# Fitting a nanobody to a charged, helical surface

The target is an LprI-like N-terminal domain-containing protein (lysozyme inhibitor family) from Lysobacter. Its largely helical site mixes aspartates and arginines with leucines and tyrosines. A binder must cover the nonpolar patches while paying for the water it strips from nearby charges.

The structures here are models, and every gain, loss or lack of change in binding is computed rather than measured.

Target sequence: MIARTALLAGLALAAAGTSARADDIDCDRASATMEIDICMSREYERADAELNDRYKRLREQLQRFEDEVECVACSGMSRMLVEAQRHWIAFRDRDCDAVYAHAADGSGRNQALLECLIEHTRTRTRQLDRRIEPAG

Starting nanobody: QVQLVQSGGGLVQAGGSLRLSCAASVRLPARTTMGWYRQAPGKQRELVADIYGEDIIKYADSGKGRFTISRDNAKNTVYLQMNRLKPEDTAVYYCHAQLLVRGFEEAWGQGTQVTVSS

Co-folded model of the target and the binder:
Amino acid sequence: MIARTALLAGLALAAAGTSARADDIDCDRASATMEIDICMSREYERADAELNDRYKRLREQLQRFEDEVECVACSGMSRMLVEAQRHWIAFRDRDCDAVYAHAADGSGRNQALLECLIEHTRTRTRQLDRRIEPAG
Amino acid sequence: QVQLVQSGGGLVQAGGSLRLSCAASVRLPARTTMGWYRQAPGKQRELVADIYGEDIIKYADSGKGRFTISRDNAKNTVYLQMNRLKPEDTAVYYCHAQLLVRGFEEAWGQGTQVTVSS
Repeated sequence: MIARTALLAGLALAAAGTSARADDIDCDRASATMEIDICMSREYERADAELNDRYKRLREQLQRFEDEVECVACSGMSRMLVEAQRHWIAFRDRDCDAVYAHAADGSGRNQALLECLIEHTRTRTRQLDRRIEPAG
Repeated sequence: QVQLVQSGGGLVQAGGSLRLSCAASVRLPARTTMGWYRQAPGKQRELVADIYGEDIIKYADSGKGRFTISRDNAKNTVYLQMNRLKPEDTAVYYCHAQLLVRGFEEAWGQGTQVTVSS
């Protein structure tokens, strides 16, 4: 993207350039580095959204069980999930920071980071999904 | 949107030093790359240095050993210390920020002229 943001009125201004917007990118045909980065960022957003959905569903399932059963031994199940997820996020982030650092001199560093994030996130989604009881 | 406001720059004799600053208008996530590009007349904009997170740093060869990038997350600010400046460092310097993990976002500062006289 070639863009210049001018914040100061009254100064001599350089002409602003424009480039293709992220909305216009066909990810089935992305070949430029920036296009691939945008497309992989979108893939990560979808993976993260799917994870958040499964996390919410499991957390709510655990909370309903705690509320309905009044079970002393099972109290805190939803709290334990919340804490586990927080620690897992920190683990994923640090692991993928290390991947980025390893690739930082290379042209594919953003792709390496996003690939790491996507793989961890999808793996976690599968782990949580196995714990969700089928509807009904 | 993120806005980047630059300060510093100016005219300096060869061998001198300058420090560039760039402040973001909002707090940026830890997984944001911030850095500096420059563009000399008739040349393409080129990376000078960037920093991802707190300490993952890349320097372009042209300033390696003379330039130091640092980041103050409490102030949402990135700095470029430029030492032993050469006439070849004369360019407009642009701050840049890129976010990949809460949707793709990128922002550029307004640019600041650095002129190194012989």

Numbering is sequential along each chain, not by an antibody scheme. Residues belong to the nanobody unless marked as the target's. The starting design is the first running best.

## 1. Leu100His + Glu106Leu

Predicted binding is greatly reduced, and no reliable pose emerges. In CDR3, Leu100 packs against target Asn110 and Leu114 and makes a backbone hydrogen bond to target Ser41, whereas Glu106 only grazes target Met34. Polar histidine probably suits the leucine's niche poorly, though the two effects cannot be separated.

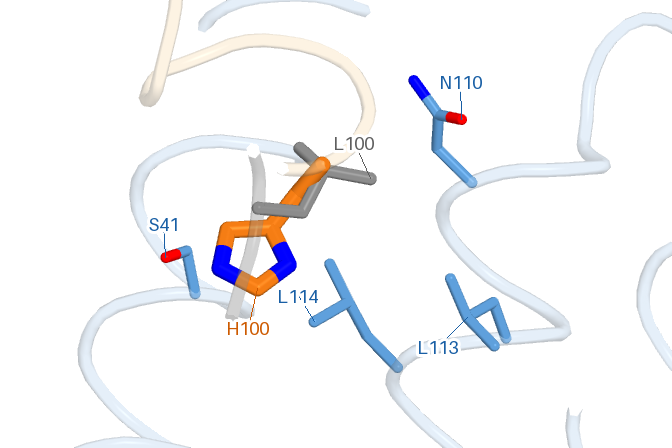
Leu100His overlaid on the earlier pose near target Ser41, Asn110 and Leu114, with the old side chain gray, the new one orange and target residues blue. Throughout, dashed lines are the polar contacts of just the one model drawn; a bond that most other predictions lack is treated as absent in the text.

## 2. Tyr52Phe + Glu105Thr

Predicted affinity is about the same, so the running best stays. Without its hydroxyl, CDR2 residue 52 loses its hydrogen bond and packing with target Asp97, but the ring still rests on target Tyr100 and Leu113. The hydroxyl seems dispensable here. Neither residue at 105 holds a lasting contact.

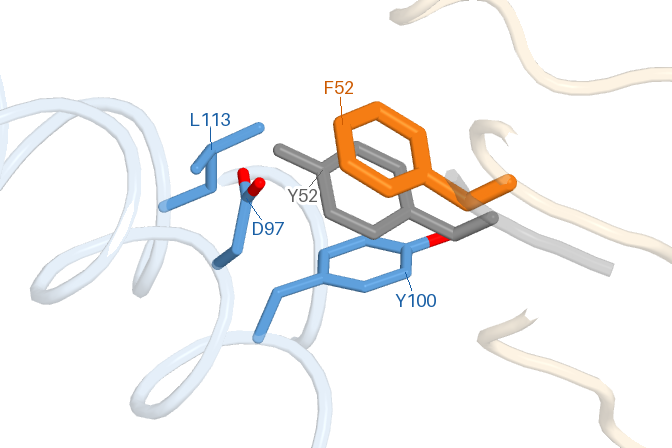
Tyr52Phe with target Asp97, Tyr100 and Leu113.

## 3. Leu100Ile + Gly103Met

The modelled interface deteriorates. Ile100 keeps target Asn110, trades target Leu114 for Leu113, and loses the backbone bond to target Ser41. Met103 packs on target Asp37, giving up glycine's backbone bond to target Glu45. The pose shifts, breaking Arg31's salt bridge to target Asp97 and Phe104's backbone bond to target Ser41. Branching or added bulk may unseat CDR3.

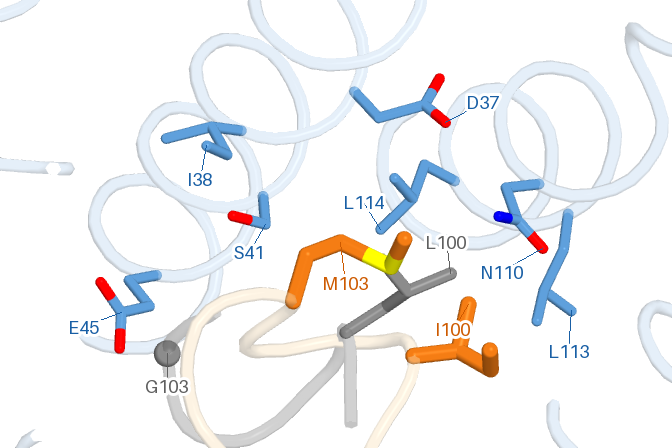
Leu100Ile + Gly103Met with target Asp37, Ser41, Glu45, Asn110, Leu113 and Leu114.

## 4. Arg31Phe + Tyr52Phe

Predicted affinity is far lower, with no dependable pose. Arg31, in CDR1, forms salt bridges with target Asp93 and Asp97, despite the like charge of target Arg94 nearby. Phenylalanine cannot balance those carboxylates. Since Tyr52Phe was tolerated in mutant 2, losing arginine is the likelier cause.

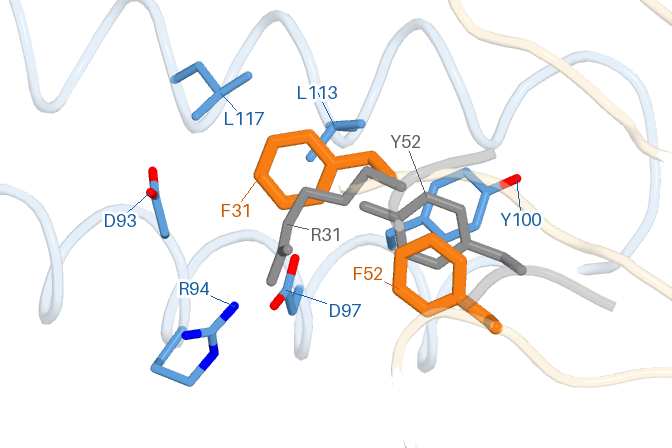
Arg31Phe + Tyr52Phe with target Asp93, Arg94, Asp97, Tyr100 and Leu113.

## 5. Arg31Ile + Lys58Trp

This pair is computed to be strongly unfavorable and yields no trustworthy pose. Isoleucine also removes the charge facing the target's aspartates. Lys58, in CDR2, only brushes target Ala104, Asp105 and Arg109, but a bulky tryptophan there could add its own penalty.

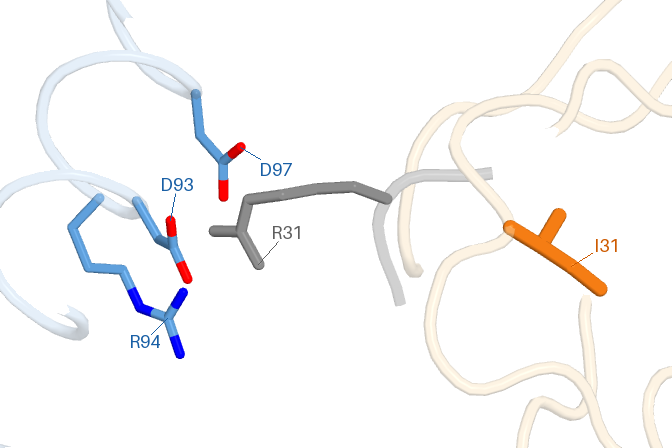
Arg31Ile overlaid on the earlier pose near target Asp93, Arg94 and Asp97.

## 6. Arg31Phe + Gln98Val

The modelled interface deteriorates sharply, leaving the pose uncertain. Besides removing Arg31's charge, this mutant takes away the CDR3 amide that hydrogen-bonds to target Asn110. Nonpolar residues at 31 have now fared badly with different partners, suggesting that the salt bridges matter.

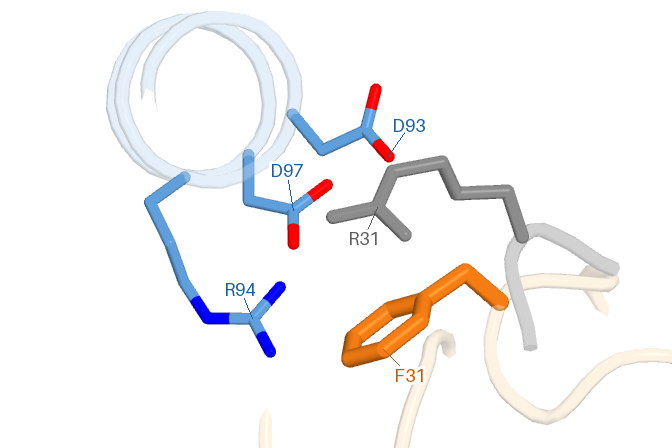
Arg31Phe overlaid on the earlier pose near target Asp93, Arg94 and Asp97.

## 7. Tyr52Phe + Gln98Val

Predicted binding is essentially unchanged, and neither edit is kept. The pose moves, Val98 makes no stable contact, and Phe52 still packs on target Tyr100 and Leu113. Hydrogen bonds to target Asp97 and Asn110 vanish at little apparent cost, perhaps because water can replace them. Each edit accompanied Arg31Phe earlier, which further implicates the lost arginine.

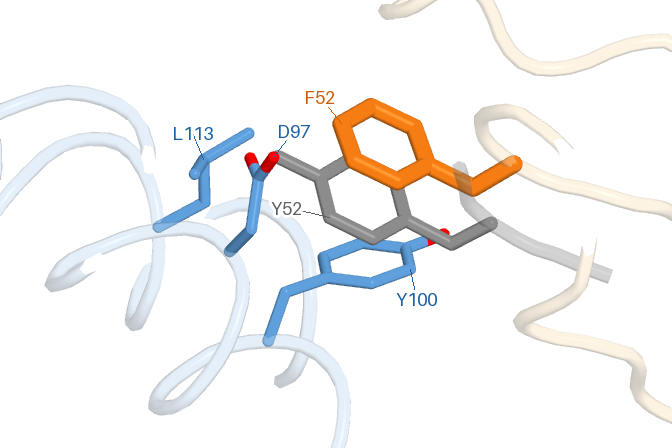
Tyr52Phe beside target Asp97, Tyr100 and Leu113.

## 8. Asp50Gln + Val101Ala

Predicted affinity is lower. In CDR2, Asp50's salt bridge to target Arg109 gives way to a glutamine that just reaches target Tyr100. In CDR3, alanine retains little of valine's packing on target Tyr44. The pose shifts, and either uncompensated loss could be responsible.

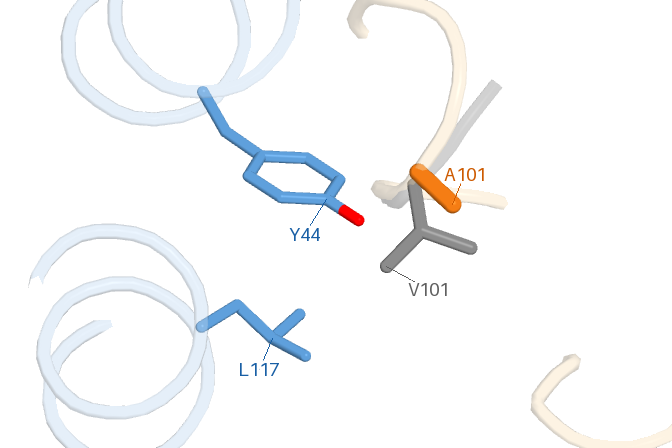
Val101Ala with target Tyr44 and Leu117.

## 9. Asp50Trp + Phe104Tyr

The modelled interface improves, and this mutant becomes the running best. Trp50 gives up the salt bridge but packs on target Tyr100, Ala104 and Arg109; a broad indole suits both aromatic neighbors and arginine's flat guanidinium. Tyr104 keeps target Ile38 and the backbone bond to target Ser41, exchanging target Met34 for Asp37.

As the pose adjusts, Asp55 gains a salt bridge to target Arg94, and Lys58 gains one to target Asp105. The benefit cannot be assigned to either edit alone.

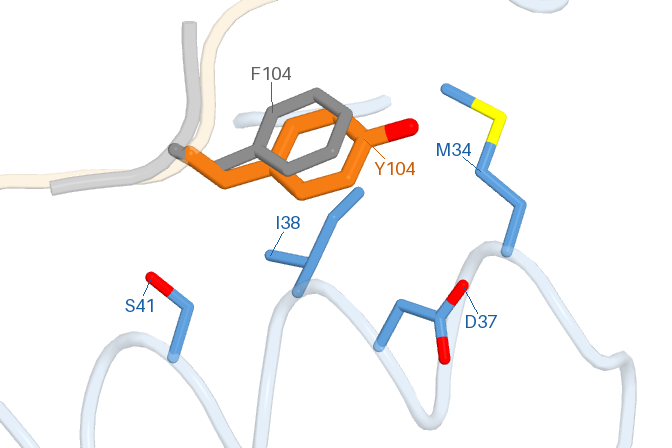
Phe104Tyr with target Met34, Asp37, Ile38 and Ser41.

## 10. Tyr52Phe + Tyr104Phe

Against the new running best, predicted binding is much reduced, with no convincing pose. Tyr52 loses the hydroxyl that bonds to target Asp97, and Tyr104 loses its hydroxyl while sitting against target Asp37 and Ile38. Both phenylalanines were tolerated with Asp50, so the contacts do not explain the size of the drop. Tolerance may depend on the surrounding design.

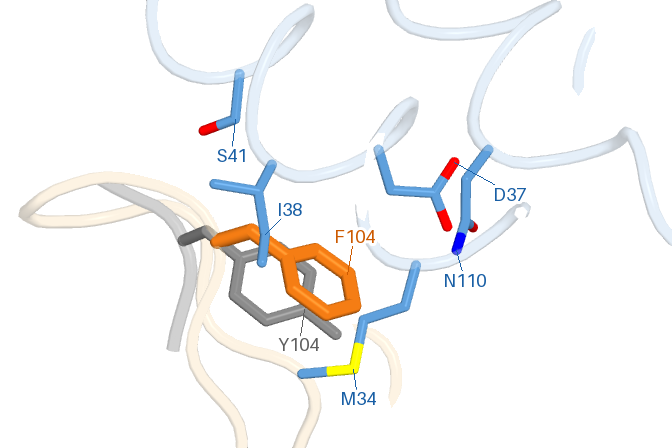
Tyr104Phe overlaid on the earlier pose near target Met34, Asp37, Ile38 and Ser41.

## 11. Tyr52Gln + Ile56Thr

These edits are computed to be highly unfavorable, and no pose can be trusted. Tyr52 covers target Tyr100 and Leu113, while Ile56 covers target Asp97, Tyr100 and Ala101. Smaller, more polar replacements probably weaken CDR2's nonpolar grip around the target's tyrosine.

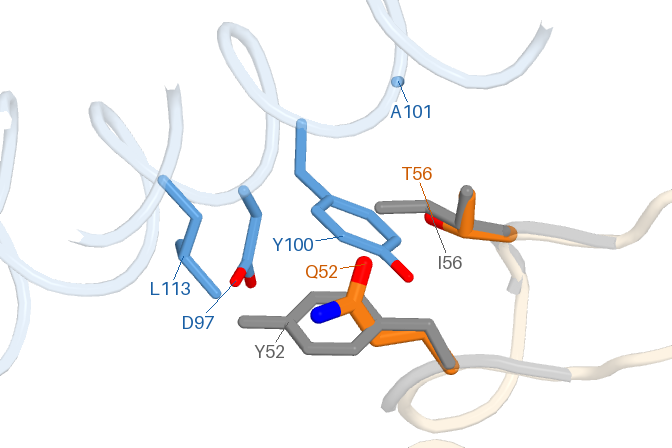
Tyr52Gln + Ile56Thr overlaid on the earlier pose near target Asp97, Tyr100, Ala101 and Leu113.

## 12. Thr33Ser + Gly103Arg

Predicted binding is reduced. In CDR1, Thr33 hydrogen-bonds to target Tyr100, but serine makes only a glancing contact in the shifted pose. Arg103, like the glycine it replaces, merely skims target Ser41 and Glu45 and forms no salt bridge. The lost bond or the added bulk may be the cost.

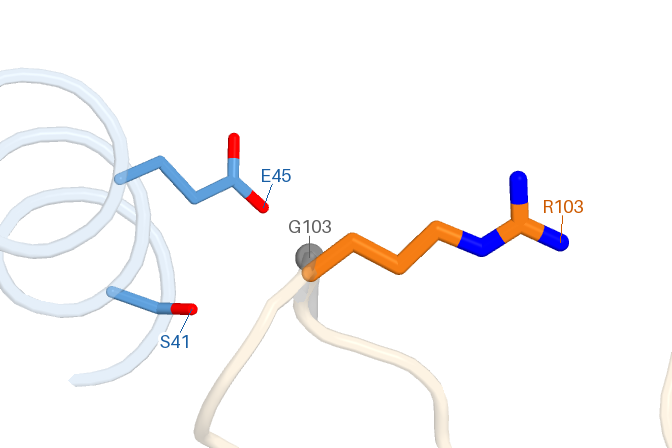
Gly103Arg with target Ser41 and Glu45.

## 13. Leu100Gly + Val101Ile

Predicted affinity is much lower, and the model settles on no reliable pose. Glycine removes the side chain packed against target Asn110 and Leu114 and may loosen the loop. Isoleucine adds just one carbon beside target Tyr44 and looks the milder change, though it is not tested alone.

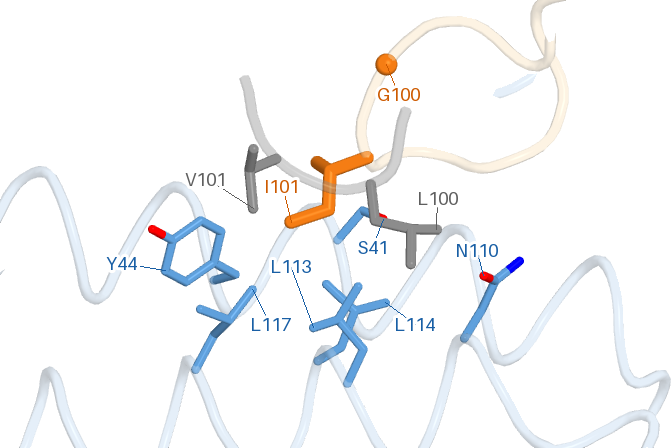
Leu100Gly + Val101Ile overlaid on the earlier pose near target Ser41, Tyr44, Asn110 and Leu114.

## 14. Asp55Glu + Leu100Ser

The modelled interface deteriorates severely. Glu55 keeps its charge but loses the salt bridge to target Arg94. Ser100 retains the backbone bond to target Ser41 and hydrogen-bonds to target Asn110, yet lacks leucine's packing. With the pose displaced, Tyr104 loses its packing on target Asp37 and its bond to target Ser41. A new hydrogen bond apparently cannot repay these losses.

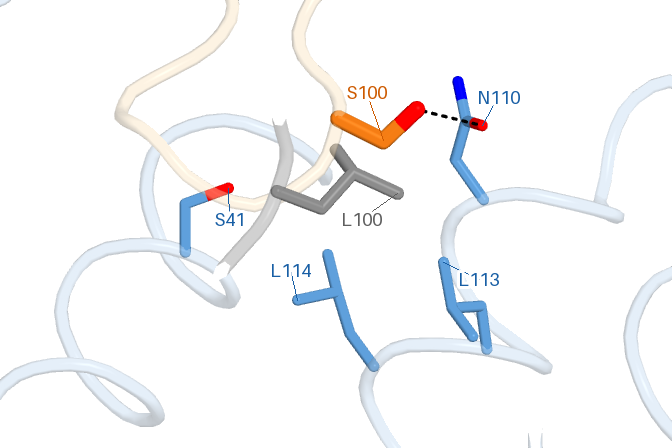
Leu100Ser with target Ser41, Asn110, Leu113 and Leu114.

## 15. Thr33Asn + Glu105Thr

Predicted binding is improved, and both edits join the running best. Asn33 preserves the hydrogen bond to target Tyr100, while position 105 still has no persistent contact. The pose shifts, dropping Tyr52's bond to target Asp97 and Tyr104's backbone bond to target Ser41. The contacts do not account for the gain.

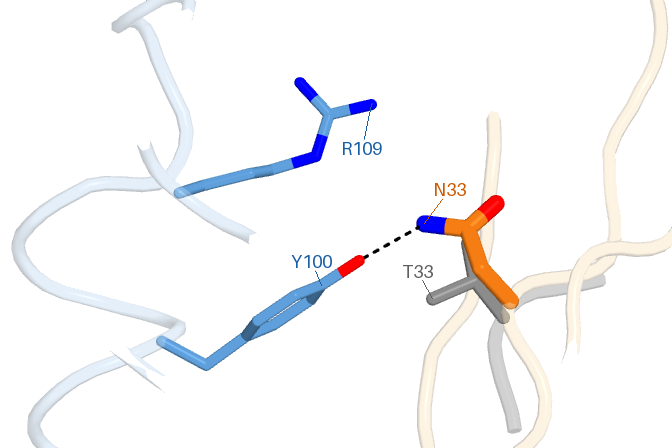
Thr33Asn with target Tyr100 and Arg109.

## What this target wants from a binder

The best design overall is mutant 15, carrying Thr33Asn + Asp50Trp + Phe104Tyr + Glu105Thr. Its predicted binding is far better than the starting design's, and its interface is modelled with confidence.

Final nanobody: QVQLVQSGGGLVQAGGSLRLSCAASVRLPARTNMGWYRQAPGKQRELVAWIYGEDIIKYADSGKGRFTISRDNAKNTVYLQMNRLKPEDTAVYYCHAQLLVRGYTEAWGQGTQVTVSS

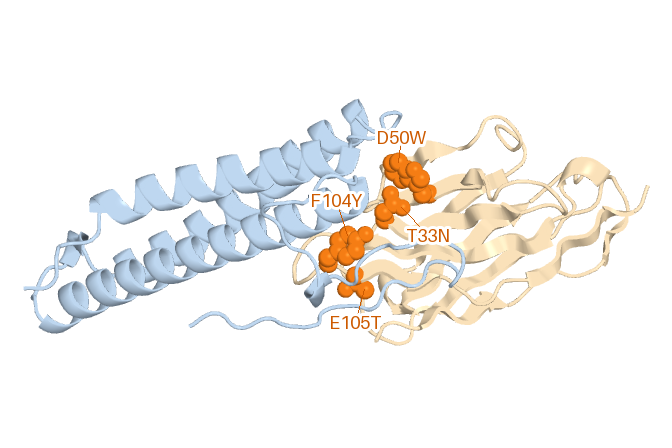
The final complex, with the target pale blue, the nanobody pale orange and side chains that differ from the start as orange spheres.

The predictions favor surrounding target Tyr100 with tryptophan at 50, an aromatic ring at 52, isoleucine at 56 and a hydrogen-bonding asparagine at 33. Around this cluster they favor complementary charges: Arg31 facing target Asp97, Asp55 facing target Arg94, and Lys58 facing target Asp105.

In CDR3, they favor leucine at 100 against target Asn110 and Leu114, valine at 101 against target Tyr44, glycine at 103 beside target Glu45, and tyrosine at 104 against target Ile38. Gln98's hydrogen bond appears less important, at least in the starting design.

The models argue against nonpolar residues at 31, replacing Leu100, bulk at 103, making 52 and 56 smaller and more polar together, and removing both hydroxyls at 52 and 104 once Trp50 is present. Because every mutant pairs two edits, these preferences remain inferences about individual positions.